# Fitting a minibinder to a helical face of a DUF86 protein

The site on this DUF86 domain-containing protein from Bacillaceae posed a problem of mixed chemistry. Its helices displayed aliphatic and aromatic side chains among charged and hydroxyl-bearing ones, so a binder had to cover nonpolar surface without leaving polar groups buried and unpaired.

Target sequence: MKGITEKQRIFLTQYAGLLQEIDDAAQYAGECYIQGDEDIADRLLASVSTGLIPYNPENMTLTSIFIEDKEAMDQLQHHYSAVLTATQLTEEFTSTKEKMQFLHETFIPALHQWHLTVQKYNPNGGNQYAPH

Starting minibinder, 94 residues: MTEEQRREEEERRREIEKIRSLMKSIADKYEDGEISRETAKELFGEILKKYNYANVLAALLELVKESSPERQIKIIDVFSEANKEFQEEVLRNN

Structure prediction before any mutation:
């Protein structure tokens, strides 16, 4: 794995923060579904997911970092596919059960896996980020 | 933690608290009828343009979590429209 530039490192730090905030919103949407607040959950999940649309497999900064790592690019594609589905959540699914299944079986796992990969590329000291 | 990392985290927290306070004020005025829905949307849009997006989302979530379900729907509805317009602008400029 090649080293990354300072600009790329700053980008990854900010991007990881965004991924964390989306994860937090997704977890809260899940709680809303459990409480029967489907309208709140739908609106929240779909809205915050639109913020990830620019971070797609053709994003110049992401490709500058990850293009030679096929596994990372596959994870990005998988994550991005879930993002697109989330932005169309009410068109894609008709029941709360289907939305919760998507959220917990697809969206969150894809987000967590991608988030871990992003964190691996941001070595902040010593061996904390040994080969991710 | 280095001094620089500690300063950066303190700045992040301060920014999130500032955004949350602004959003709460906008939501209060909208709910009280002091400003229209369109004005509230425009003000949320200005917040989106000014501050780091992750910090805006953090502030939104904090505000939503402390609100009743009825208020959550109003806040998220207005934010969603502002956010849609903002993200469309980001894509057009990319």
């Amino acid at each position: 794995m090649k080293g990354i530039t300072e600009k790329q490192r700053i980008f990854l730090t900010q991007y990881a923060g965004l991924l964390q905030e989306i994860d937090d919103a997704a977890q809260y949407a899940g709680e809303c579904y459990i409480q029967g607040d489907e309208d709140i959950a739908d609106r929240l999940l779909a809205s915050v997911s639109t913020g990830l649309i620019p971070y797609n497999p053709e994003n110049m900064t992401l490709t500058s970092i990850f293009i030679e790592d096929k596994e990372a690019m596959d994870q990005l594609q998988h994550h991005y596919s879930a993002v697109l589905t989330a932005t169309q959540l009410t068109e894609e699914f008709t029941s709360t059960k289907e939305k919760m299944q998507f959220l917990h079986e697809t969206f969150i796992p894809a987000l967590h896996q991608w988030h871990l990969t992003v964190q691996k590329y941001n070595p902040n000291g010593g061996n904390q980020y040994a080969p991710h | 933690m280095t001094e620089e990392q500690r300063r950066e985290e303190e700045e992040r927290r301060r920014e999130i608290e500032k955004i949350r306070s602004l959003m709460k004020s906008i939501a209060d005025k909208y709910e009280d009828g002091e400003i229209s829905r369109e004005t509230a949307k425009e003000l949320f849009g200005e917040i989106l343009k000014k501050y780091n997006y992750a910090n805006v989302l953090a502030a939104l979530l904090e505000l939503v979590k402390e609100s009743s379900p009825e208020r959550q729907i109003k806040i998220i509805d207005v934010f969603s429209e502002a956010n849609k317009e903002f993200q469309e602008e980001v894509l057009r400029n990319n």

The binder approached mainly through its third and fourth helices. In each trial, replacements were made in the baseline, the best binder so far, and judged against it. All structures and outcomes came from computational prediction of the interface, and none was measured.

## The surface around target Tyr28 and Asp37

The first trial, Pro69Lys, replaced a helix 4 proline that only grazed target Ile40. The variant ranked higher and became the baseline. Lys69 formed a salt bridge with target Asp37, suggesting a benefit from charge pairing.

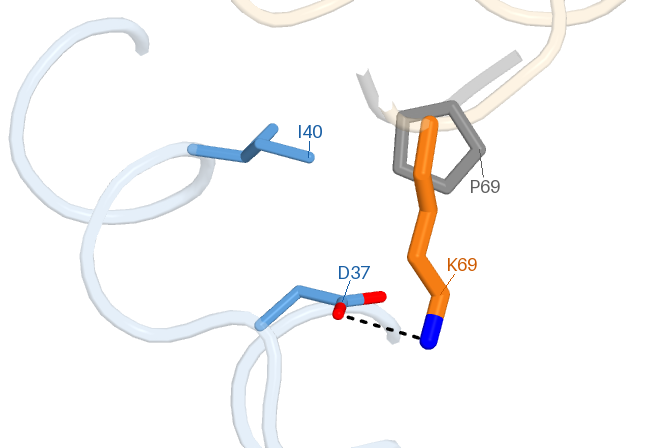
Pro69Lys is shown with the old side chain in gray, the new one in orange, and target Asp37 and Ile40 in blue. Only one of the repeated predictions is pictured each time, with dashes for its possible hydrogen bonds; the text goes by what most predictions agree on, which may be fewer bonds.

Leu60Ile/Leu61Phe/Leu91Met altered Leu60, which brushed target Leu44; Leu61, which lay against target Asp24, Ala25 and Tyr28; and Leu91, which met target Ile53. It ranked far lower. Phe61 and Met91 kept those partners, but Ile60 had none, and binder Leu57 and Ile76 lost target Ile22 and Leu44, respectively. Hydrophobic packing was probably disturbed, although no single replacement could be blamed.

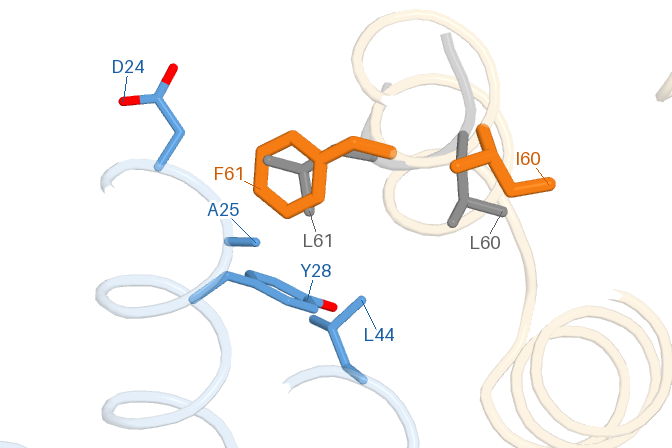
Leu61Phe and Leu60Ile are shown with target Asp24, Ala25, Tyr28 and Leu44.

Leu61Tyr changed only the helix 3 leucine facing target Asp24, Ala25 and Tyr28. It was predicted to impair binding severely. Tyrosine retained just Tyr28, and the same neighboring contacts with target Ile22 and Leu44 disappeared. An aromatic ring seemed too bulky here to let the helices settle together.

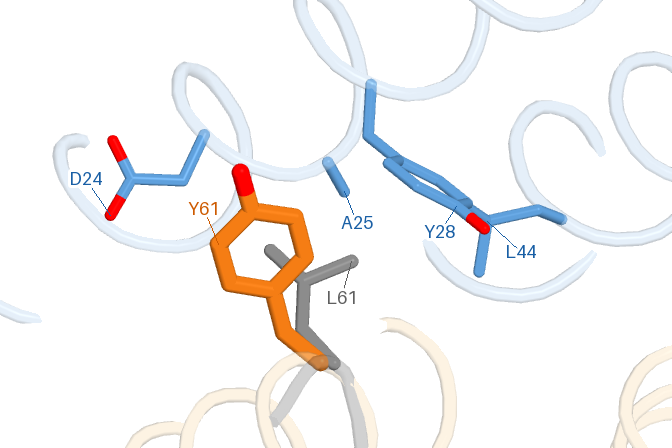
Leu61Tyr appears beside target Asp24, Ala25, Tyr28 and Leu44.

## The flanks near target Leu18, Ser47 and Arg9

In Ala54Ser/Ser80Leu/Gln87Leu, the original alanine touched target Leu18, the serine skimmed target Arg43 and Ser47, and the glutamine met target Thr50. The design ranked lower. The new residues contacted target Leu18, Ser47 and Thr50, but binder Leu57 lost target Ile22 and Val48, and binder Asn83 lost a hydrogen bond to target Ser47. The leucines may have suited this hydroxyl-rich patch poorly, though their effect was not isolated.

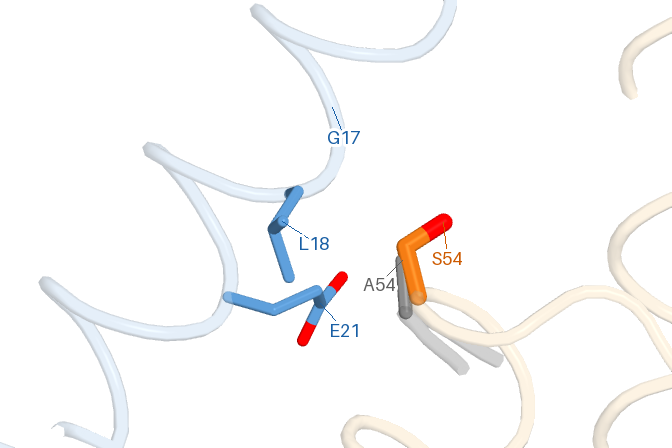
Ala54Ser is shown with target Gly17, Leu18 and Glu21.

Glu4Arg/Arg37Glu/Ala82Pro involved residues in helices 1, 2 and 4 that lacked stable target contacts. The combination was predicted to improve binding and joined Lys69 in the baseline. Binder Ile73 gained target Asp39 and Arg43, and Ser80 hydrogen-bonded to target Ser47, while binder Leu57, Val64 and Asn83 lost contacts. The replacements' own contacts did not explain the gain: Glu37 and Pro82 had no partners, and Arg4 approached the like charge of target Arg9.

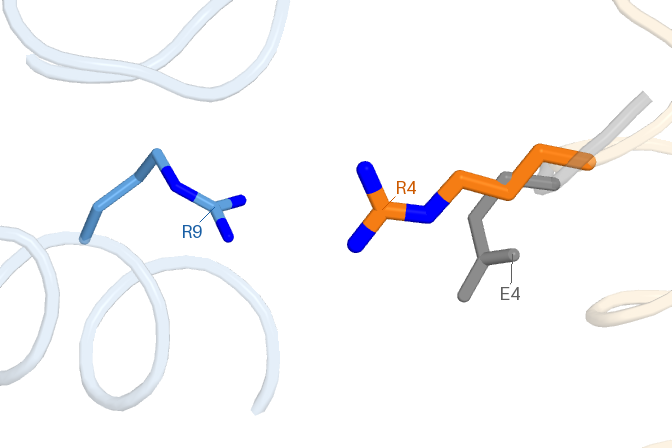
Glu4Arg is shown near target Arg9.

## The central helices, from target Leu18 to Leu44

Leu57Pro/Ile76Met/Val90Ile replaced residues resting on target Ile22, on Arg43 and Leu44, and on Pro54, respectively. It ranked far below the baseline. The binder shifted, bringing Pro57 to target Val48, Met76 to target Ile40 and Arg43, and Ile90 to target Ile53. Proline, which lacks a backbone amide hydrogen, may have distorted helix 3, but the other replacements could also have contributed.

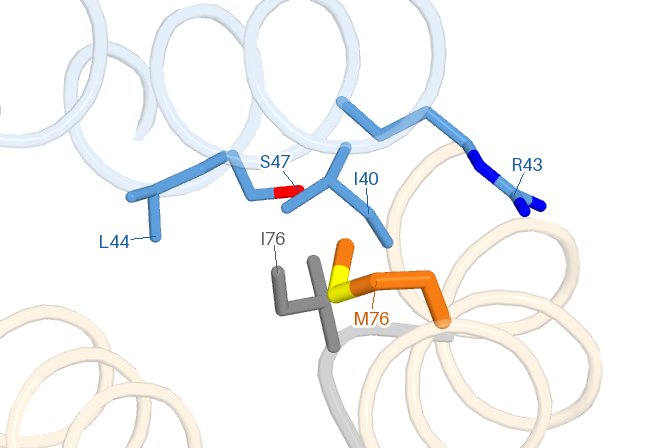
Ile76Met appears with target Ile40, Arg43, Leu44 and Ser47.

Before Lys65Asn/Ile73Asn/Val90Tyr, the lysine lay on target Tyr28, the isoleucine on target Asp39, Ile40 and Arg43, and the valine on target Pro54. Predicted binding was greatly impaired. Asn65 scarcely reached Tyr28, Asn73 kept Ile40 and hydrogen-bonded to Arg43, and Tyr90 stayed on Pro54. The asparagines plausibly supplied too little nonpolar surface, though tyrosine's share was unknown.

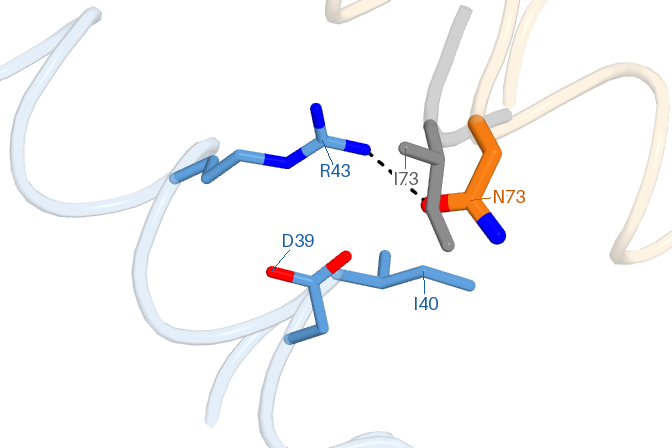
Ile73Asn is shown with target Asp39, Ile40 and Arg43.

Ala54Tyr/Leu61Ala/Ser80Asn changed the alanine on target Leu18, the leucine on target Asp24, Ala25 and Tyr28, and the serine bonded to target Ser47. This variant ranked much lower. Tyr54 spread over target Gln14, Gly17, Leu18 and Glu21, but Ala61 lost contact and Asn80 only brushed target Ser47. Alanine was probably too small for a space where aromatic rings had seemed too large.

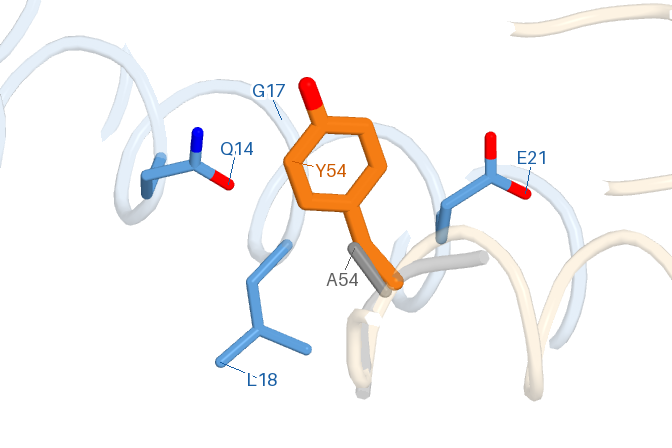
Ala54Tyr appears beside target Gln14, Gly17, Leu18 and Glu21.

## The periphery and the length of binder helix 4

Met1Glu/Arg20Lys/Lys50Glu affected residues at the amino terminus and in helices 1 and 2, none persistently touching the target. The ranking hardly moved, and the baseline stood. The new residues also lacked partners, which likely explained the indifference.

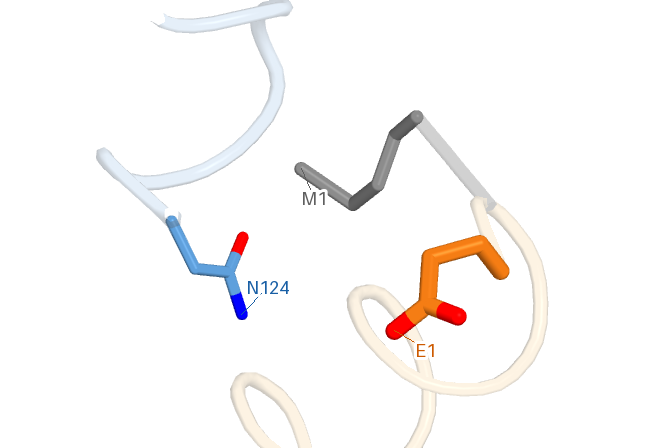
Met1Glu is shown with target Asn124, with the old binder superimposed on the new pose.

Lys84Phe replaced a helix 4 lysine in glancing contact with target Thr50. Predicted binding was essentially unchanged. The ring settled against Thr50 while binder Ile73 lost target Asp39, so extra packing here apparently offered no net benefit.

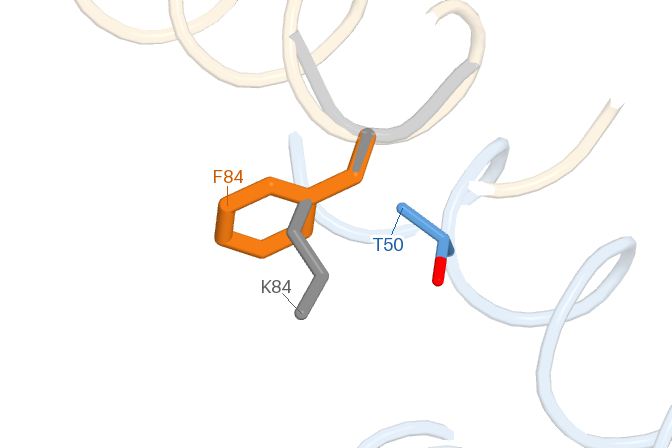
Lys84Phe is shown beside target Thr50.

Ile73Val shortened the side chain spanning target Asp39, Ile40 and Arg43. It ranked level with the baseline. Valine kept only Arg43, and binder Asn94 gained a hydrogen bond to target Asn59. The full reach of isoleucine seemed dispensable.

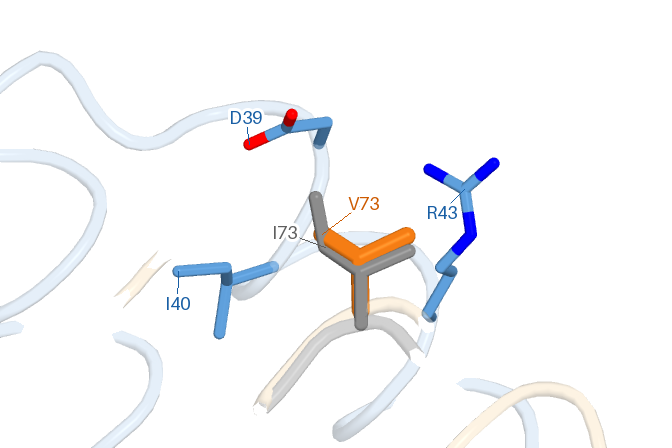
Ile73Val appears with target Asp39, Ile40 and Arg43.

Leu91Ile moved the branch point of a residue resting on target Pro54. The rank stayed about the same. Isoleucine preserved that contact, suggesting that this target loop accepted either shape.

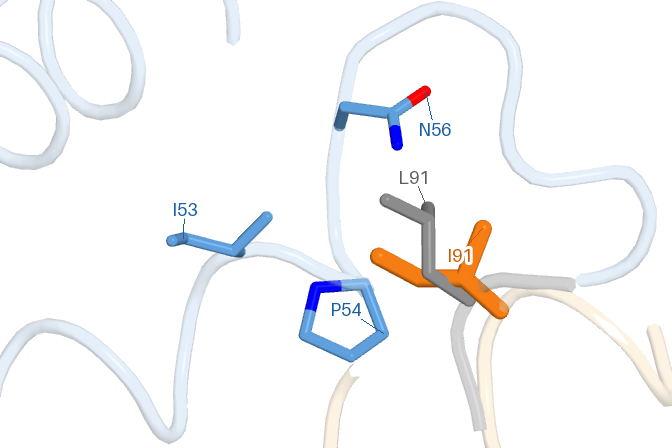
Leu91Ile is shown with target Ile53, Pro54 and Asn56.

Ala54Lys/Ile73Leu/Lys84Glu altered residues that touched target Leu18, spanned target Asp39, Ile40 and Arg43, and grazed target Thr50, respectively. No clear change in predicted binding followed. Lys54 lay along target Gly17 and Leu18 and hydrogen-bonded to target Gln14, while Leu73 and Glu84 kept their predecessors' contacts. Binder position 54 appeared to have room for a long, flexible side chain.

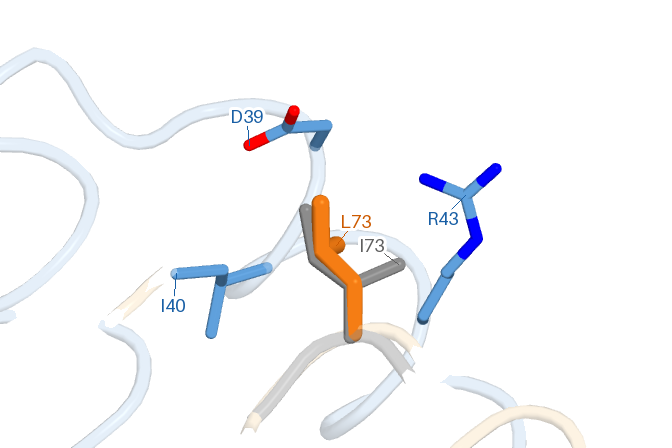
Ile73Leu appears beside target Asp39, Ile40 and Arg43.

Ser80Asn, now tried alone, replaced the serine hydrogen-bonded to target Ser47. The two designs ranked alike. Asparagine maintained the bond, making it an unlikely sole cause of the earlier drop with Ala54Tyr/Leu61Ala/Ser80Asn.

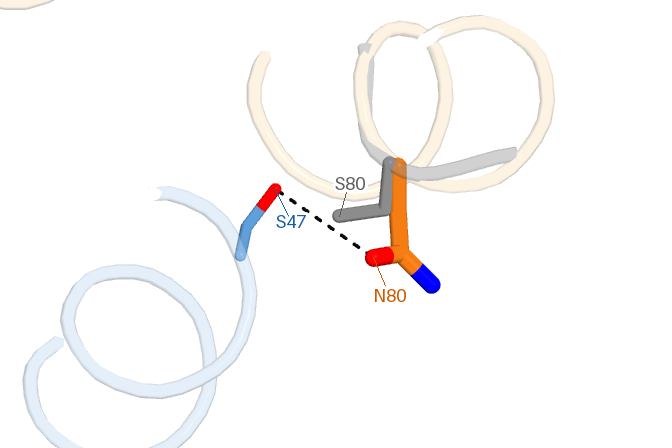
Ser80Asn is shown with target Ser47.

Arg4His/Ile73Val/Ser80Asp changed the arginine near target Arg9, the isoleucine on target Asp39, Ile40 and Arg43, and the serine bonded to target Ser47. The outcome was neutral. His4 had no stable partner, Val73 retained Arg43, and Asp80 preserved the hydrogen bond. Binder Arg4 therefore seemed inessential, despite having arrived in a favorable combination.

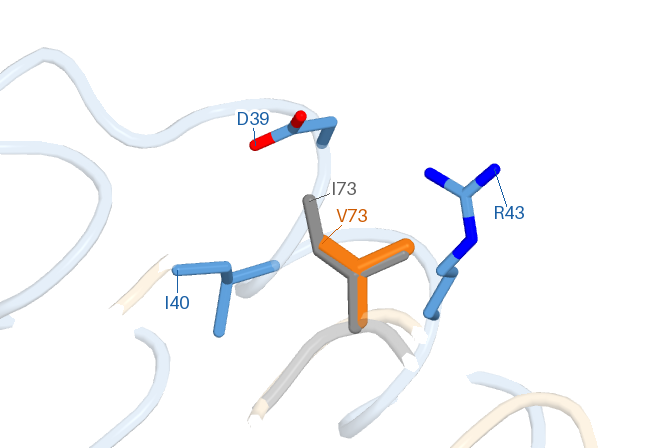
Ile73Val is shown against target Asp39, Ile40 and Arg43.

## The binder's outer positions and the edge near target Ile40

Arg7Ser/Ile26Thr/Arg71Met replaced residues of helices 1 and 4 with no lasting target contact. The variant ranked about as high as the baseline. Its new side chains likewise stayed clear of the target, presumably leaving the interface undisturbed.

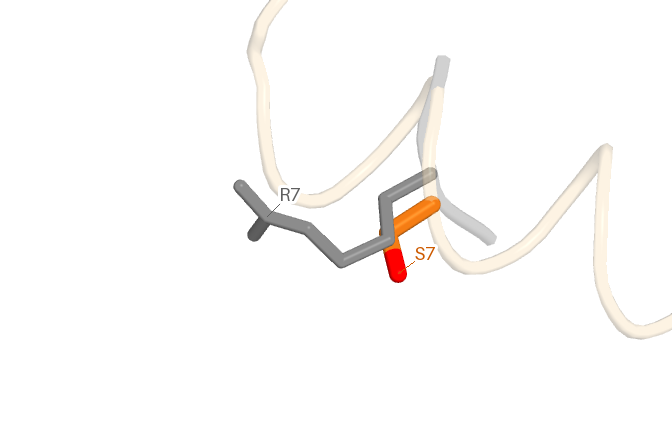
Arg7Ser is shown with no target residue near enough to draw.

Gln72Lys replaced a glutamine that lay against target Tyr28 and Ile40 and hydrogen-bonded to the tyrosine. Predicted binding held steady. Lysine kept the bond and the Ile40 contact, probably because it too carries a polar tip on an aliphatic stem.

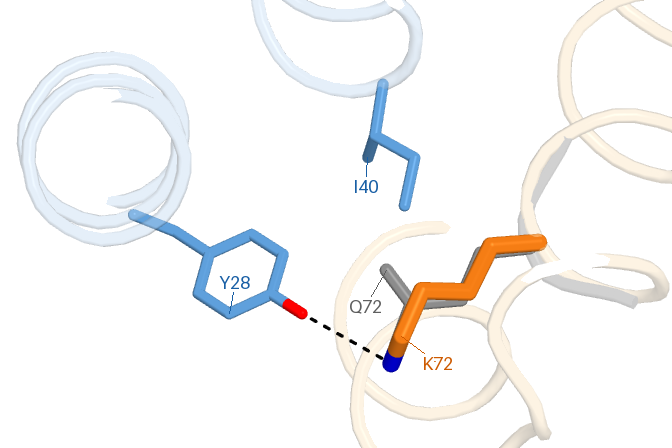
Gln72Lys appears with target Tyr28 and Ile40.

Lys69Pro restored the starting residue, removing a lysine that touched target Ile40 and paired with target Asp37. The ranking was little changed. Proline merely grazed Ile40, so the salt bridge seemed unnecessary in this baseline. The contacts did not explain why the lysine had helped earlier.

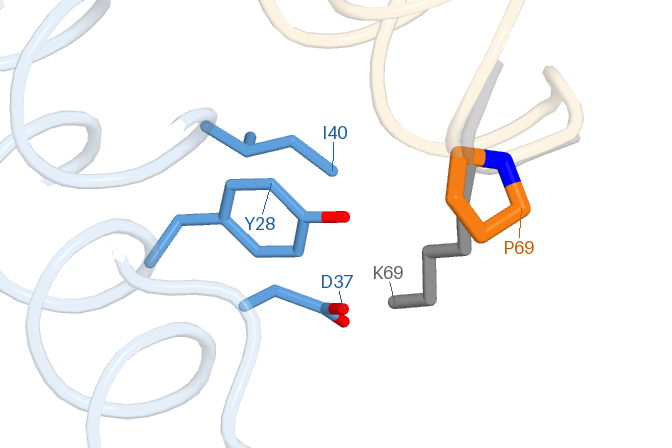
Lys69Pro is shown with target Tyr28, Asp37 and Ile40.

Lys65Tyr/Ile76Thr/Asn83Thr replaced the lysine on target Tyr28, the isoleucine on target Arg43 and Leu44, and the asparagine bonded to the backbone of target Ser47. It ranked far lower. Tyr65 kept Tyr28, but Thr76 made only marginal contacts, and Thr83 met target Thr50 without the backbone bond. Binder Leu61 also lost target Tyr28. Weakened central packing and the missing bond were plausible causes that could not be separated.

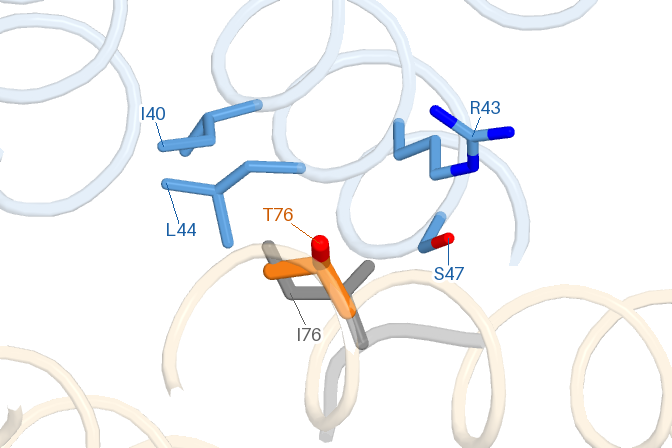
Ile76Thr appears beside target Ile40, Arg43, Leu44 and Ser47.

## The interface as a whole

The best design carried Glu4Arg/Arg37Glu/Pro69Lys/Ala82Pro and none of the neutral replacements. It ranked far higher than the start, and its interface was predicted with confidence.

Final sequence: MTERQRREEEERRREIEKIRSLMKSIADKYEDGEISEETAKELFGEILKKYNYANVLAALLELVKESSKERQIKIIDVFSEPNKEFQEEVLRNN

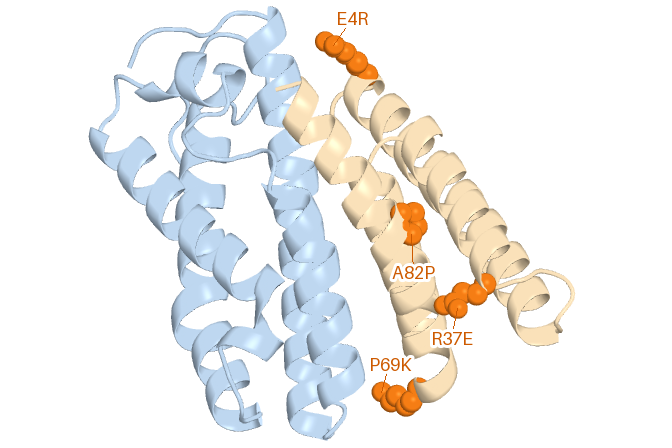
The final complex is shown with the target in pale blue, the binder in pale orange, and side chains that differ from the start as orange spheres.

The predictions favored an aliphatic center on the binder: Leu57 against target Ile22, Leu61 against target Asp24, Ala25 and Tyr28, and Ile76 against target Arg43 and Leu44. Of these, only Leu61 was tested alone. Around them, binder Arg12 and Asp77 formed salt bridges with target Glu21 and Arg43, though neither was varied, while Lys65 covered target Tyr28 and Asn83 bonded to the backbone of target Ser47.

Other binder positions were more permissive. Isoleucine, leucine or valine served at 73, a small hydrogen-bonding residue at 80, and glutamine or lysine at 72, whereas lysine at 69 helped in one background only. The predictions argued most directly against tyrosine at 61 and, from combined replacements, against phenylalanine or alanine there, proline at 57, small polar residues at 73 or 76, and leucines at 80 and 87. Overall, they favored closely fitted aliphatic side chains bordered by polar partners.